# Antibody Fv design against a DUF86 domain-containing protein from Sphingomonas oligophenolica

Target sequence: MSSRRVADRLTDVIDNIDAIARYIGTSTFEDYAADRLRKDATERCLERIIEAVVKIGNEQMSVVDPAFPVERARGLGNMLRHAYEEIDEGLIYNVVVDELPRLRAACAAALAS

Starting Fv, numbered sequentially along each chain: VH: EVQLVESGGGLVQPGKSLKLSCEASGFYFKYADMHWVRQAPGRGLESVAYINSDGSDIKYADAVKGRFTVSRDNAKNLLFLQMNILKSEDTAMYYCARGTSELAYWGQGTMVTVSS VL: DIQMTQSPSSLPASLGDRVTINCQASQDVYHALNWYQQKPGKAPKLLIYYATALEDGVPSRFSGSGSGRDSSFTISSLESEDIGSYYCQQSKTIPGTFGPGTKLEIK

The two are predicted to dock like this:
Amino acid sequence: MSSRRVADRLTDVIDNIDAIARYIGTSTFEDYAADRLRKDATERCLERIIEAVVKIGNEQMSVVDPAFPVERARGLGNMLRHAYEEIDEGLIYNVVVDELPRLRAACAAALAS
Amino acid sequence: EVQLVESGGGLVQPGKSLKLSCEASGFYFKYADMHWVRQAPGRGLESVAYINSDGSDIKYADAVKGRFTVSRDNAKNLLFLQMNILKSEDTAMYYCARGTSELAYWGQGTMVTVSS
Amino acid sequence: DIQMTQSPSSLPASLGDRVTINCQASQDVYHALNWYQQKPGKAPKLLIYYATALEDGVPSRFSGSGSGRDSSFTISSLESEDIGSYYCQQSKTIPGTFGPGTKLEIK
């Protein structure tokens, strides 16, 4: 994958993380869990983030963030596509809070270099 | 509001055991990766143990391997640190912390003193 | 095994000063480096993650820079509430390794 194509996918990751941040705003988990529109929008953006990371691939993601867990991300993406009855809004909210900030910072740093 | 409250610290003799607890609230504990971090009096921070959300990935600092065991009870929102064969160099404030790579949430700590 | 060092170990400074603390890793940690503040008697507080990203609610006078083996943390204009100890932590591996800390004191 060309460096320009990787840059486009990194930009997509950042854009979707920022969209999630706007959708959630200052809402608590309880507010999030009660709002189907916000949940659906967040899940869709997370799907797009994971698709971009998977298409970047393990080798190039190890340059972006050597500690990024690409296989865990792939598993979450499969769950989002195929297991809607099992989608746990608590898991999604925790990924947003605990995982996405570092991913955004890593993508931003890679684009700046 | 995220809260982490450690308990179980105290004064203990070398060679003895102690079990620390950390009670979590204000978030879904079962989805969070957790850490124990310690700080000897007047000294810096030292990672002790890591446990991922379902307990399938556990890591320890070399200084505590084979002596300390981290565990969790996700139904009760509790994180534990079983400390066996305690040594004077284990004297420290013990913090529980939430996060995968950066630790954004910390408890107030519980003090463990290992002395004869 | 990634070992971390910090310099200086103690830093007296005056209000309004620009303060810089340095952190060195024994191997390349890329941008995987965090900075924490610990005020006396309190738990540590995350300020900077991934070398340069500011944690939510942290004042913009705090910043981080660098990558690889060398990183730095800067307070652009020191305020009285900034007294405390500052720790870097590599986050390339889990659990991350902390630096020994820098004690920041007001002259």

All structures and binding outcomes here are computed predictions, and none comes from an assay.

## Heavy-chain Y28→P + light-chain H31→Y

With heavy-chain Y28→P + light-chain H31→Y, predicted binding is stronger than for the starting Fv. In CDR-H1, proline keeps the tyrosine's contacts with target F29 and G90 and adds Y93. Its compact, nonpolar ring may suit this aromatic patch. In CDR-L1, tyrosine rests against target A109, as histidine did. Neither change can be credited alone, and both carry forward in the new parent.

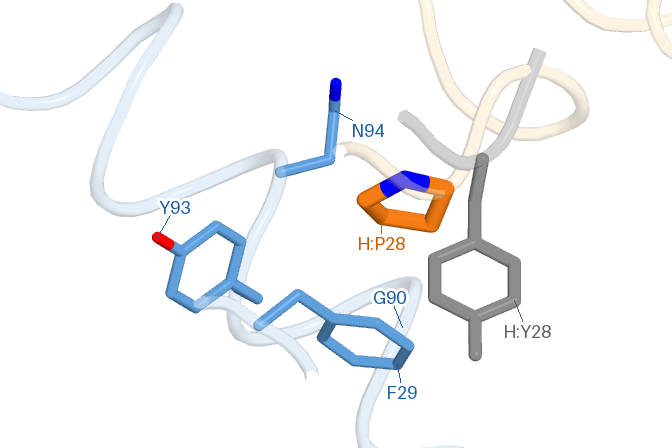
Heavy-chain Y28→P beside target F29, G90, Y93 and N94, with the old side chain gray, the new one orange and target residues blue. Throughout, dashed lines are the polar contacts of just the one model drawn; only those that persist from model to model count as bonds in the text.

## Heavy-chain G99→A

Heavy-chain G99→A is predicted to destabilize the complex greatly. This CDR-H3 glycine only grazes target D98, and alanine makes no lasting contact. The losses appear elsewhere: heavy-chain Y105 leaves target V97, light-chain Y50 leaves target D65, and light-chain S91 loses its backbone hydrogen bond to target R102. The loop may need a backbone shape or tight fit that only glycine allows. The parent stays.

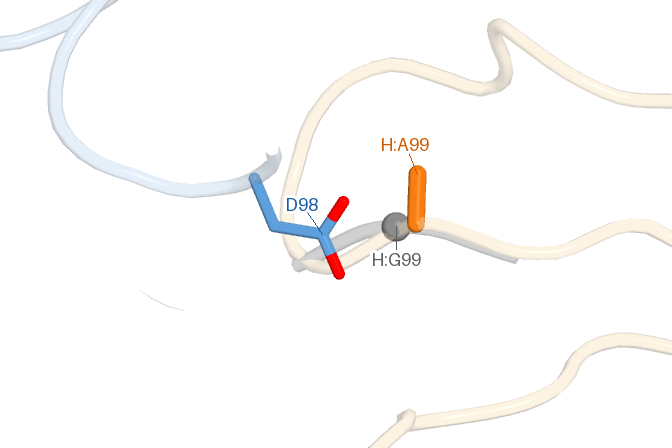
Heavy-chain G99→A near target D98.

## Light-chain Y50→E

Predicted binding is far weaker with light-chain Y50→E, and the mutant has no reliable bound model. In the parent, this CDR-L2 tyrosine hydrogen-bonds to the backbone of target V64 and lies against D65, R102, A105 and A106. Glutamate probably fails to cover that surface, while bringing a negative charge near target D65. The change is dropped.

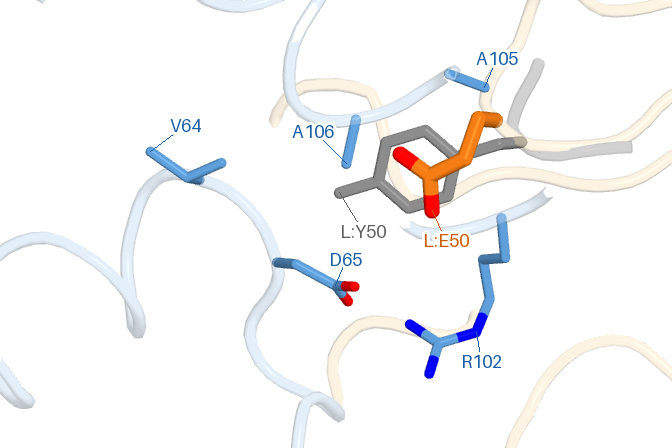
Light-chain Y50→E among target V64, D65, R102, A105 and A106.

## Heavy-chain Y31→R + light-chain S91→Y

The pair heavy-chain Y31→R + light-chain S91→Y makes predicted binding much weaker, leaving the Fv's placement uncertain. The parent's heavy-chain Y31, in CDR-H1, hydrogen-bonds to target D88 and covers D88, G90, L91 and N94. Light-chain S91, in CDR-L3, hydrogen-bonds to target R102. Arginine may fit the first site poorly, or tyrosine may crowd the second. Neither is kept.

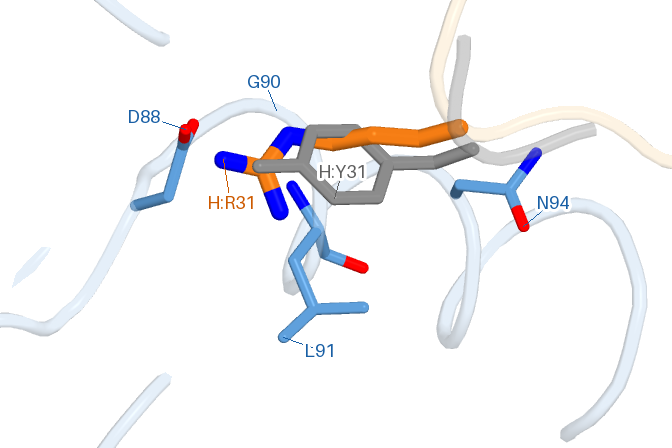
Heavy-chain Y31→R, laid onto the parent's pose, with target D88, G90, L91 and N94.

## Heavy-chain R98→S

On its own, heavy-chain R98→S is predicted to destabilize the complex severely. The CDR-H3 arginine lies against target D98 and forms a salt bridge with it. Serine has neither the reach nor the charge to do so, a likely reason that no dependable binding geometry emerges. The parent keeps its arginine.

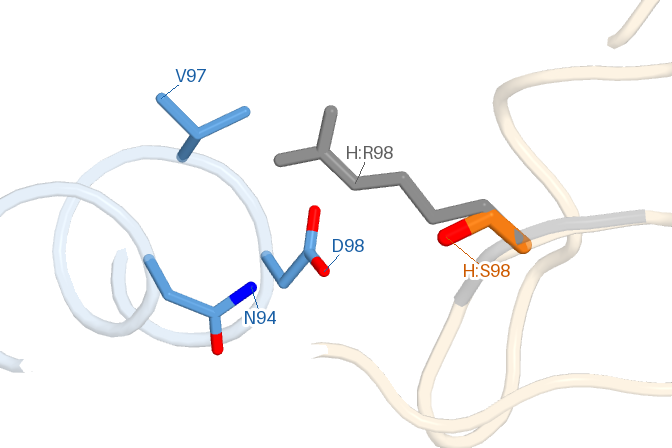
Heavy-chain R98→S, superimposed on the parent's pose, with target N94, V97 and D98.

## Heavy-chain S101→R

Heavy-chain S101→R gives stronger predicted binding. The CDR-H3 serine hydrogen-bonded to target R102, whereas arginine packs against both R102 and A67. Light-chain Y30 gains hydrogen bonds to target D65 and R102, while light-chain S91 loses its backbone bond to R102. The added packing and rearranged bonds seem to outweigh the cost of placing two positive charges close together. This mutant becomes the parent.

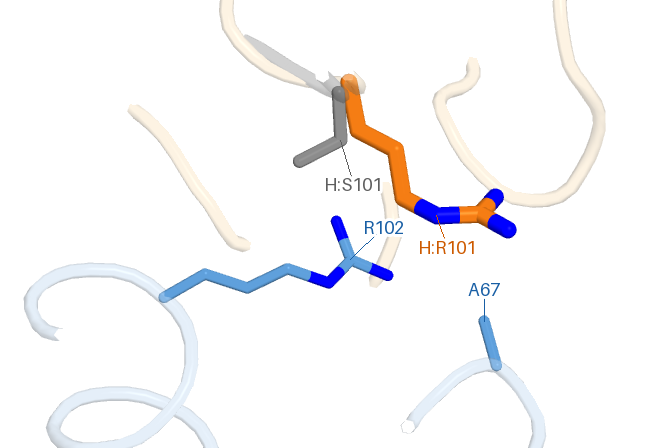
Heavy-chain S101→R next to target A67 and R102.

## Heavy-chain A104→R + light-chain A32→Y

Together, heavy-chain A104→R + light-chain A32→Y are predicted to stabilize the complex. Both alanines made little or no contact. The new CDR-H3 arginine hydrogen-bonds to the backbone of target V97. The new CDR-L1 tyrosine packs against target P66, A67 and R102, with hydrogen bonds to D65 and the A67 backbone.

Light-chain Y30 trades its bonds to target D65 and R102 for bonds to the V63 and V64 backbone. Heavy-chain T100 gains a bond to target E99, and light-chain Y31 leaves target A109. Filling unused space plausibly helps, though each change's share is unknown. Both enter the parent.

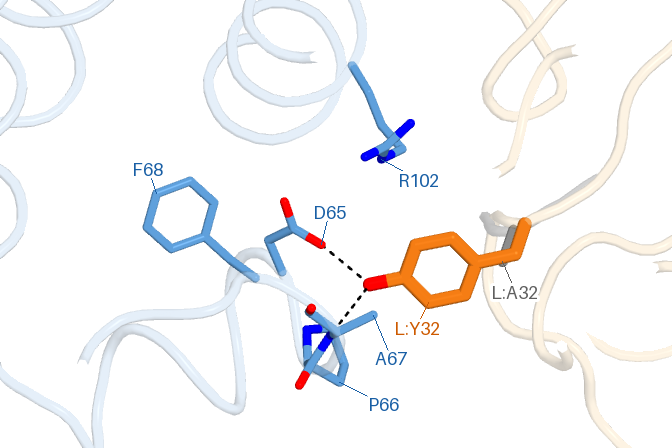
Light-chain A32→Y with target D65, P66, A67, F68 and R102.

## Heavy-chain R98→E + light-chain Y30→V

For heavy-chain R98→E + light-chain Y30→V, predicted binding is far weaker. Glutamate replaces the salt bridge to target D98 with a pair of nearby negative charges. Valine loses the CDR-L1 tyrosine's contact with target P66 and its bonds to the V63 and V64 backbone, and light-chain Y50 also loses its bond to V64. The charge reversal fits the earlier serine result, but either change could contribute. The parent is unchanged.

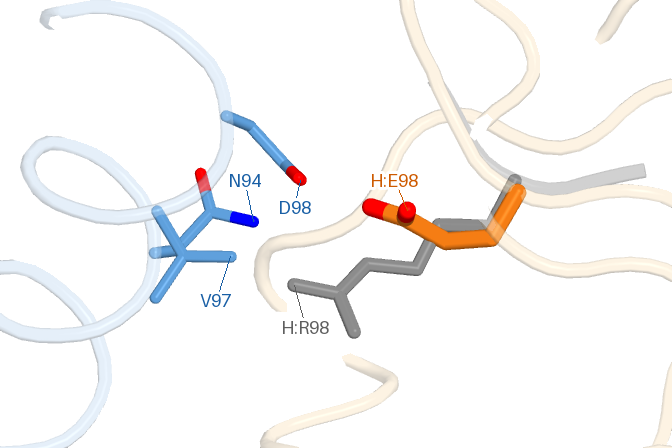
Heavy-chain R98→E near target N94, V97 and D98.

## Heavy-chain R101→S + light-chain Y32→A

Reverting two positions with heavy-chain R101→S + light-chain Y32→A weakens predicted binding. Serine regains its hydrogen bond to target R102, and some earlier light-chain contacts return. However, alanine gives up the tyrosine's hold on the target's D65–A67 loop, and heavy-chain E102 loses its packing and salt bridge with target R102. The restored contacts apparently do not cover these losses, so the parent retains both larger residues.

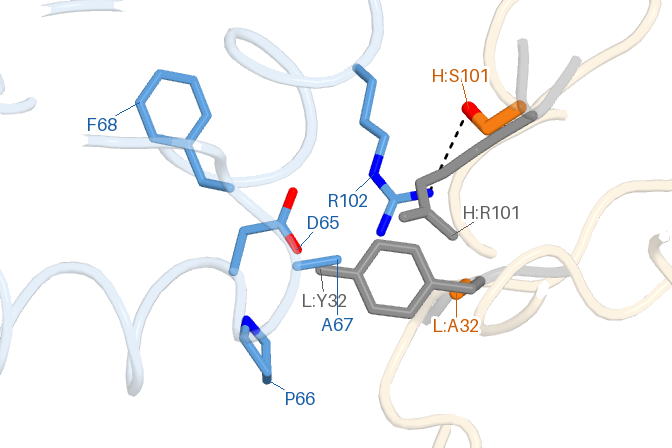
Light-chain Y32→A + heavy-chain R101→S with target D65, P66, A67, F68 and R102.

## Heavy-chain Y31→F

Heavy-chain Y31→F leaves predicted binding about the same. Phenylalanine loses the hydrogen bond to target D88 but still covers D88, G90, L91 and N94, and the backbone bond to N94 remains. This suggests that the ring matters more than the hydroxyl. The parent keeps tyrosine.

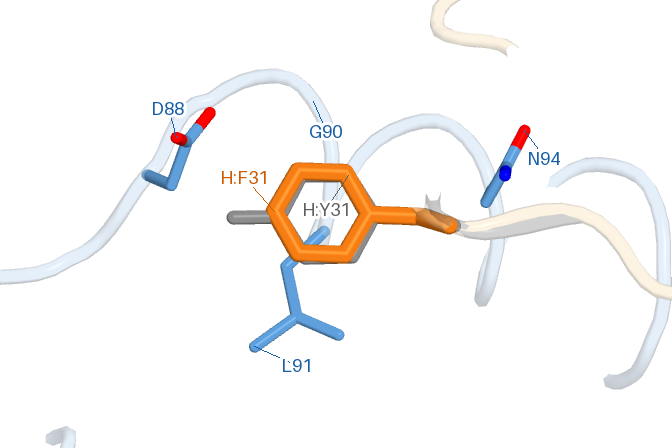
Heavy-chain Y31→F against target D88, G90, L91 and N94.

## Heavy-chain A32→L + light-chain Y50→W

With heavy-chain A32→L + light-chain Y50→W, the predicted stability of the complex hardly moves. In CDR-H1, leucine packs against target N94 and D98, which alanine only brushed. Tryptophan loses the bond to the target V64 backbone but keeps contact with R102, A105 and A106 and adds D65.

Heavy-chain T100 shifts its hydrogen bonding from target E99 to D98, heavy-chain R98 loses its salt bridge, and heavy-chain R104 loses its bond to target V97. Gains and losses may cancel, so the salt bridge seems replaceable in this setting. Neither change is adopted.

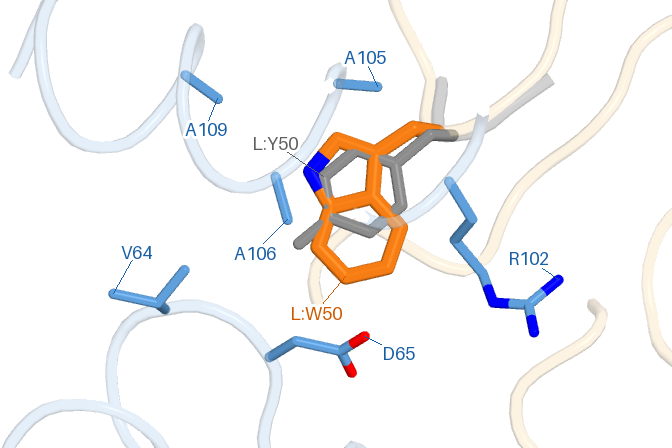
Light-chain Y50→W among target V64, D65, R102, A105, A106 and A109.

## Heavy-chain Y31→E + heavy-chain E102→Y

Heavy-chain Y31→E + E102→Y is predicted to destabilize the complex sharply, and no trustworthy bound arrangement is found. The first change removes the ring and could put a negative charge beside target D88. The second, in CDR-H3, removes the salt-bridge partner of target R102. Either could account for the result, and the parent stands.

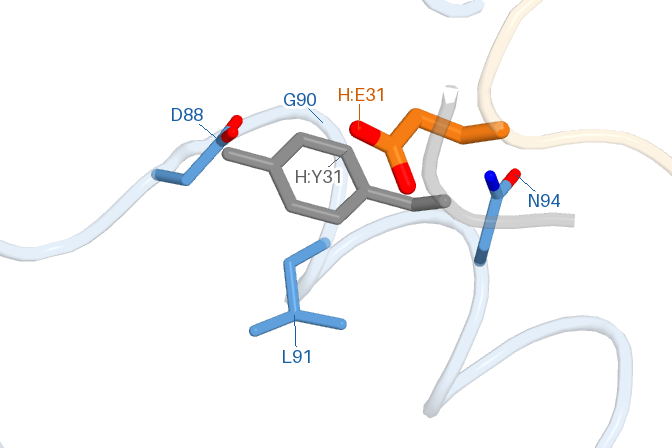
Heavy-chain Y31→E beside target D88, G90, L91 and N94.

## Heavy-chain G55→S + heavy-chain R101→Y

Predicted binding is much weaker for heavy-chain G55→S + R101→Y. Position 55, in CDR-H2, makes no lasting target contact with either residue. Tyrosine still packs against target R102 and removes the like-charge pairing. Elsewhere, light-chain Y49 gains contact with target A105, but heavy-chain T100 loses its bond to target E99, and light-chain Y32 and Y50 lose contact with target P66 and R102, respectively. These shifts do not clearly explain so large a drop. Both changes are discarded.

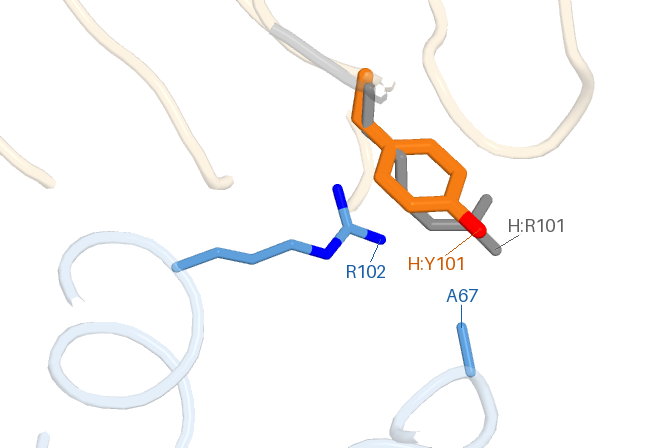
Heavy-chain R101→Y near target A67 and R102.

## Heavy-chain Y31→G + light-chain A53→L

The mutant with heavy-chain Y31→G + light-chain A53→L has far weaker predicted binding. Glycine retains only the backbone bond to target N94, while leucine turns a glancing CDR-L2 contact with target A105 into packing. Heavy-chain R101 gains a bond to the target A67 backbone, and heavy-chain R104 swaps its V97 bond for a salt bridge with target D98. Heavy-chain P28 and E102 lose packing against target Y93 and R102, respectively. The missing ring is the likeliest cause, though it is not tested alone. The parent stays.

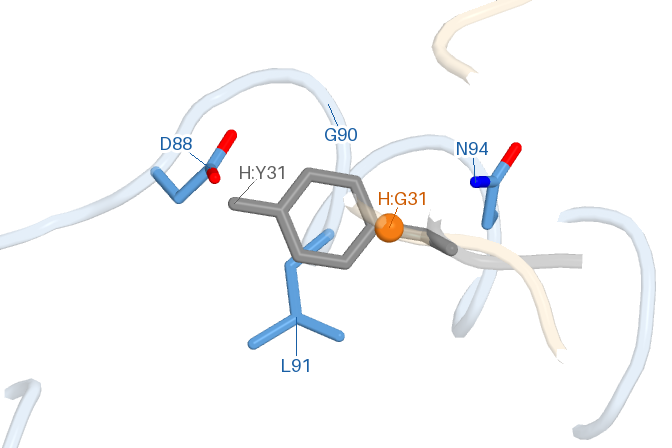
Heavy-chain Y31→G with target D88, G90, L91 and N94.

## Heavy-chain Y31→I + heavy-chain E102→W

Heavy-chain Y31→I + E102→W greatly weakens predicted binding, and the complex cannot be modelled with confidence. Isoleucine is hydrophobic, but its branched shape may not replace a flat ring over target G90 and L91. Tryptophan adds bulk and cannot form glutamate's salt bridge with target R102. Their effects cannot be separated, and neither is carried forward.

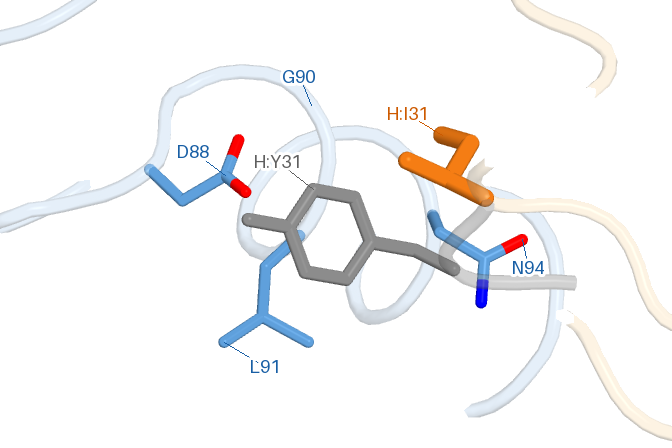
Heavy-chain Y31→I against target D88, G90, L91 and N94.

## The final design

The best design carries heavy-chain Y28→P + S101→R + A104→R and light-chain H31→Y + A32→Y. Its predicted binding is far stronger than that of the starting Fv, and its interface is modelled with confidence.

Final Fv: VH: EVQLVESGGGLVQPGKSLKLSCEASGFPFKYADMHWVRQAPGRGLESVAYINSDGSDIKYADAVKGRFTVSRDNAKNLLFLQMNILKSEDTAMYYCARGTRELRYWGQGTMVTVSS VL: DIQMTQSPSSLPASLGDRVTINCQASQDVYYYLNWYQQKPGKAPKLLIYYATALEDGVPSRFSGSGSGRDSSFTISSLESEDIGSYYCQQSKTIPGTFGPGTKLEIK

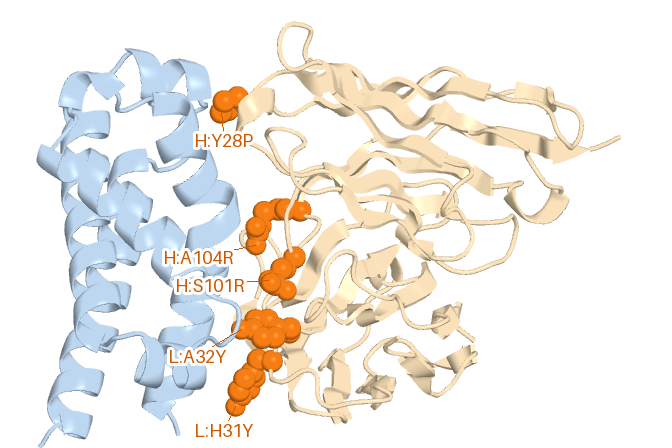
The whole final complex, with the target pale blue, the Fv pale orange and side chains that differ from the start as orange spheres.

## What the predictions favor against this target

Along the target helix from G90 to E99, the predictions favor an aromatic ring at heavy-chain 31, either tyrosine or phenylalanine, and arginine at heavy-chain 98 opposite target D98. Every non-aromatic replacement at 31 fares badly, though always alongside a second change. Heavy-chain P28 against target F29, G90 and Y93, and heavy-chain R104 reaching the target V97 backbone, each arrive in a favorable pair.

Around target R102, the predictions favor heavy-chain E102 as a charge partner and arginine over serine at heavy-chain 101. The neighboring V63–A67 stretch suits light-chain Y30 and Y32, which offer both packing and hydrogen bonds. Light-chain 50 appears to need a large aromatic side chain over target R102, A105 and A106.

The clearest things to avoid, each predicted to weaken binding greatly on its own, are glutamate at light-chain 50, serine at heavy-chain 98 and alanine at heavy-chain 99. That last position favors glycine even though it makes almost no contact with the target.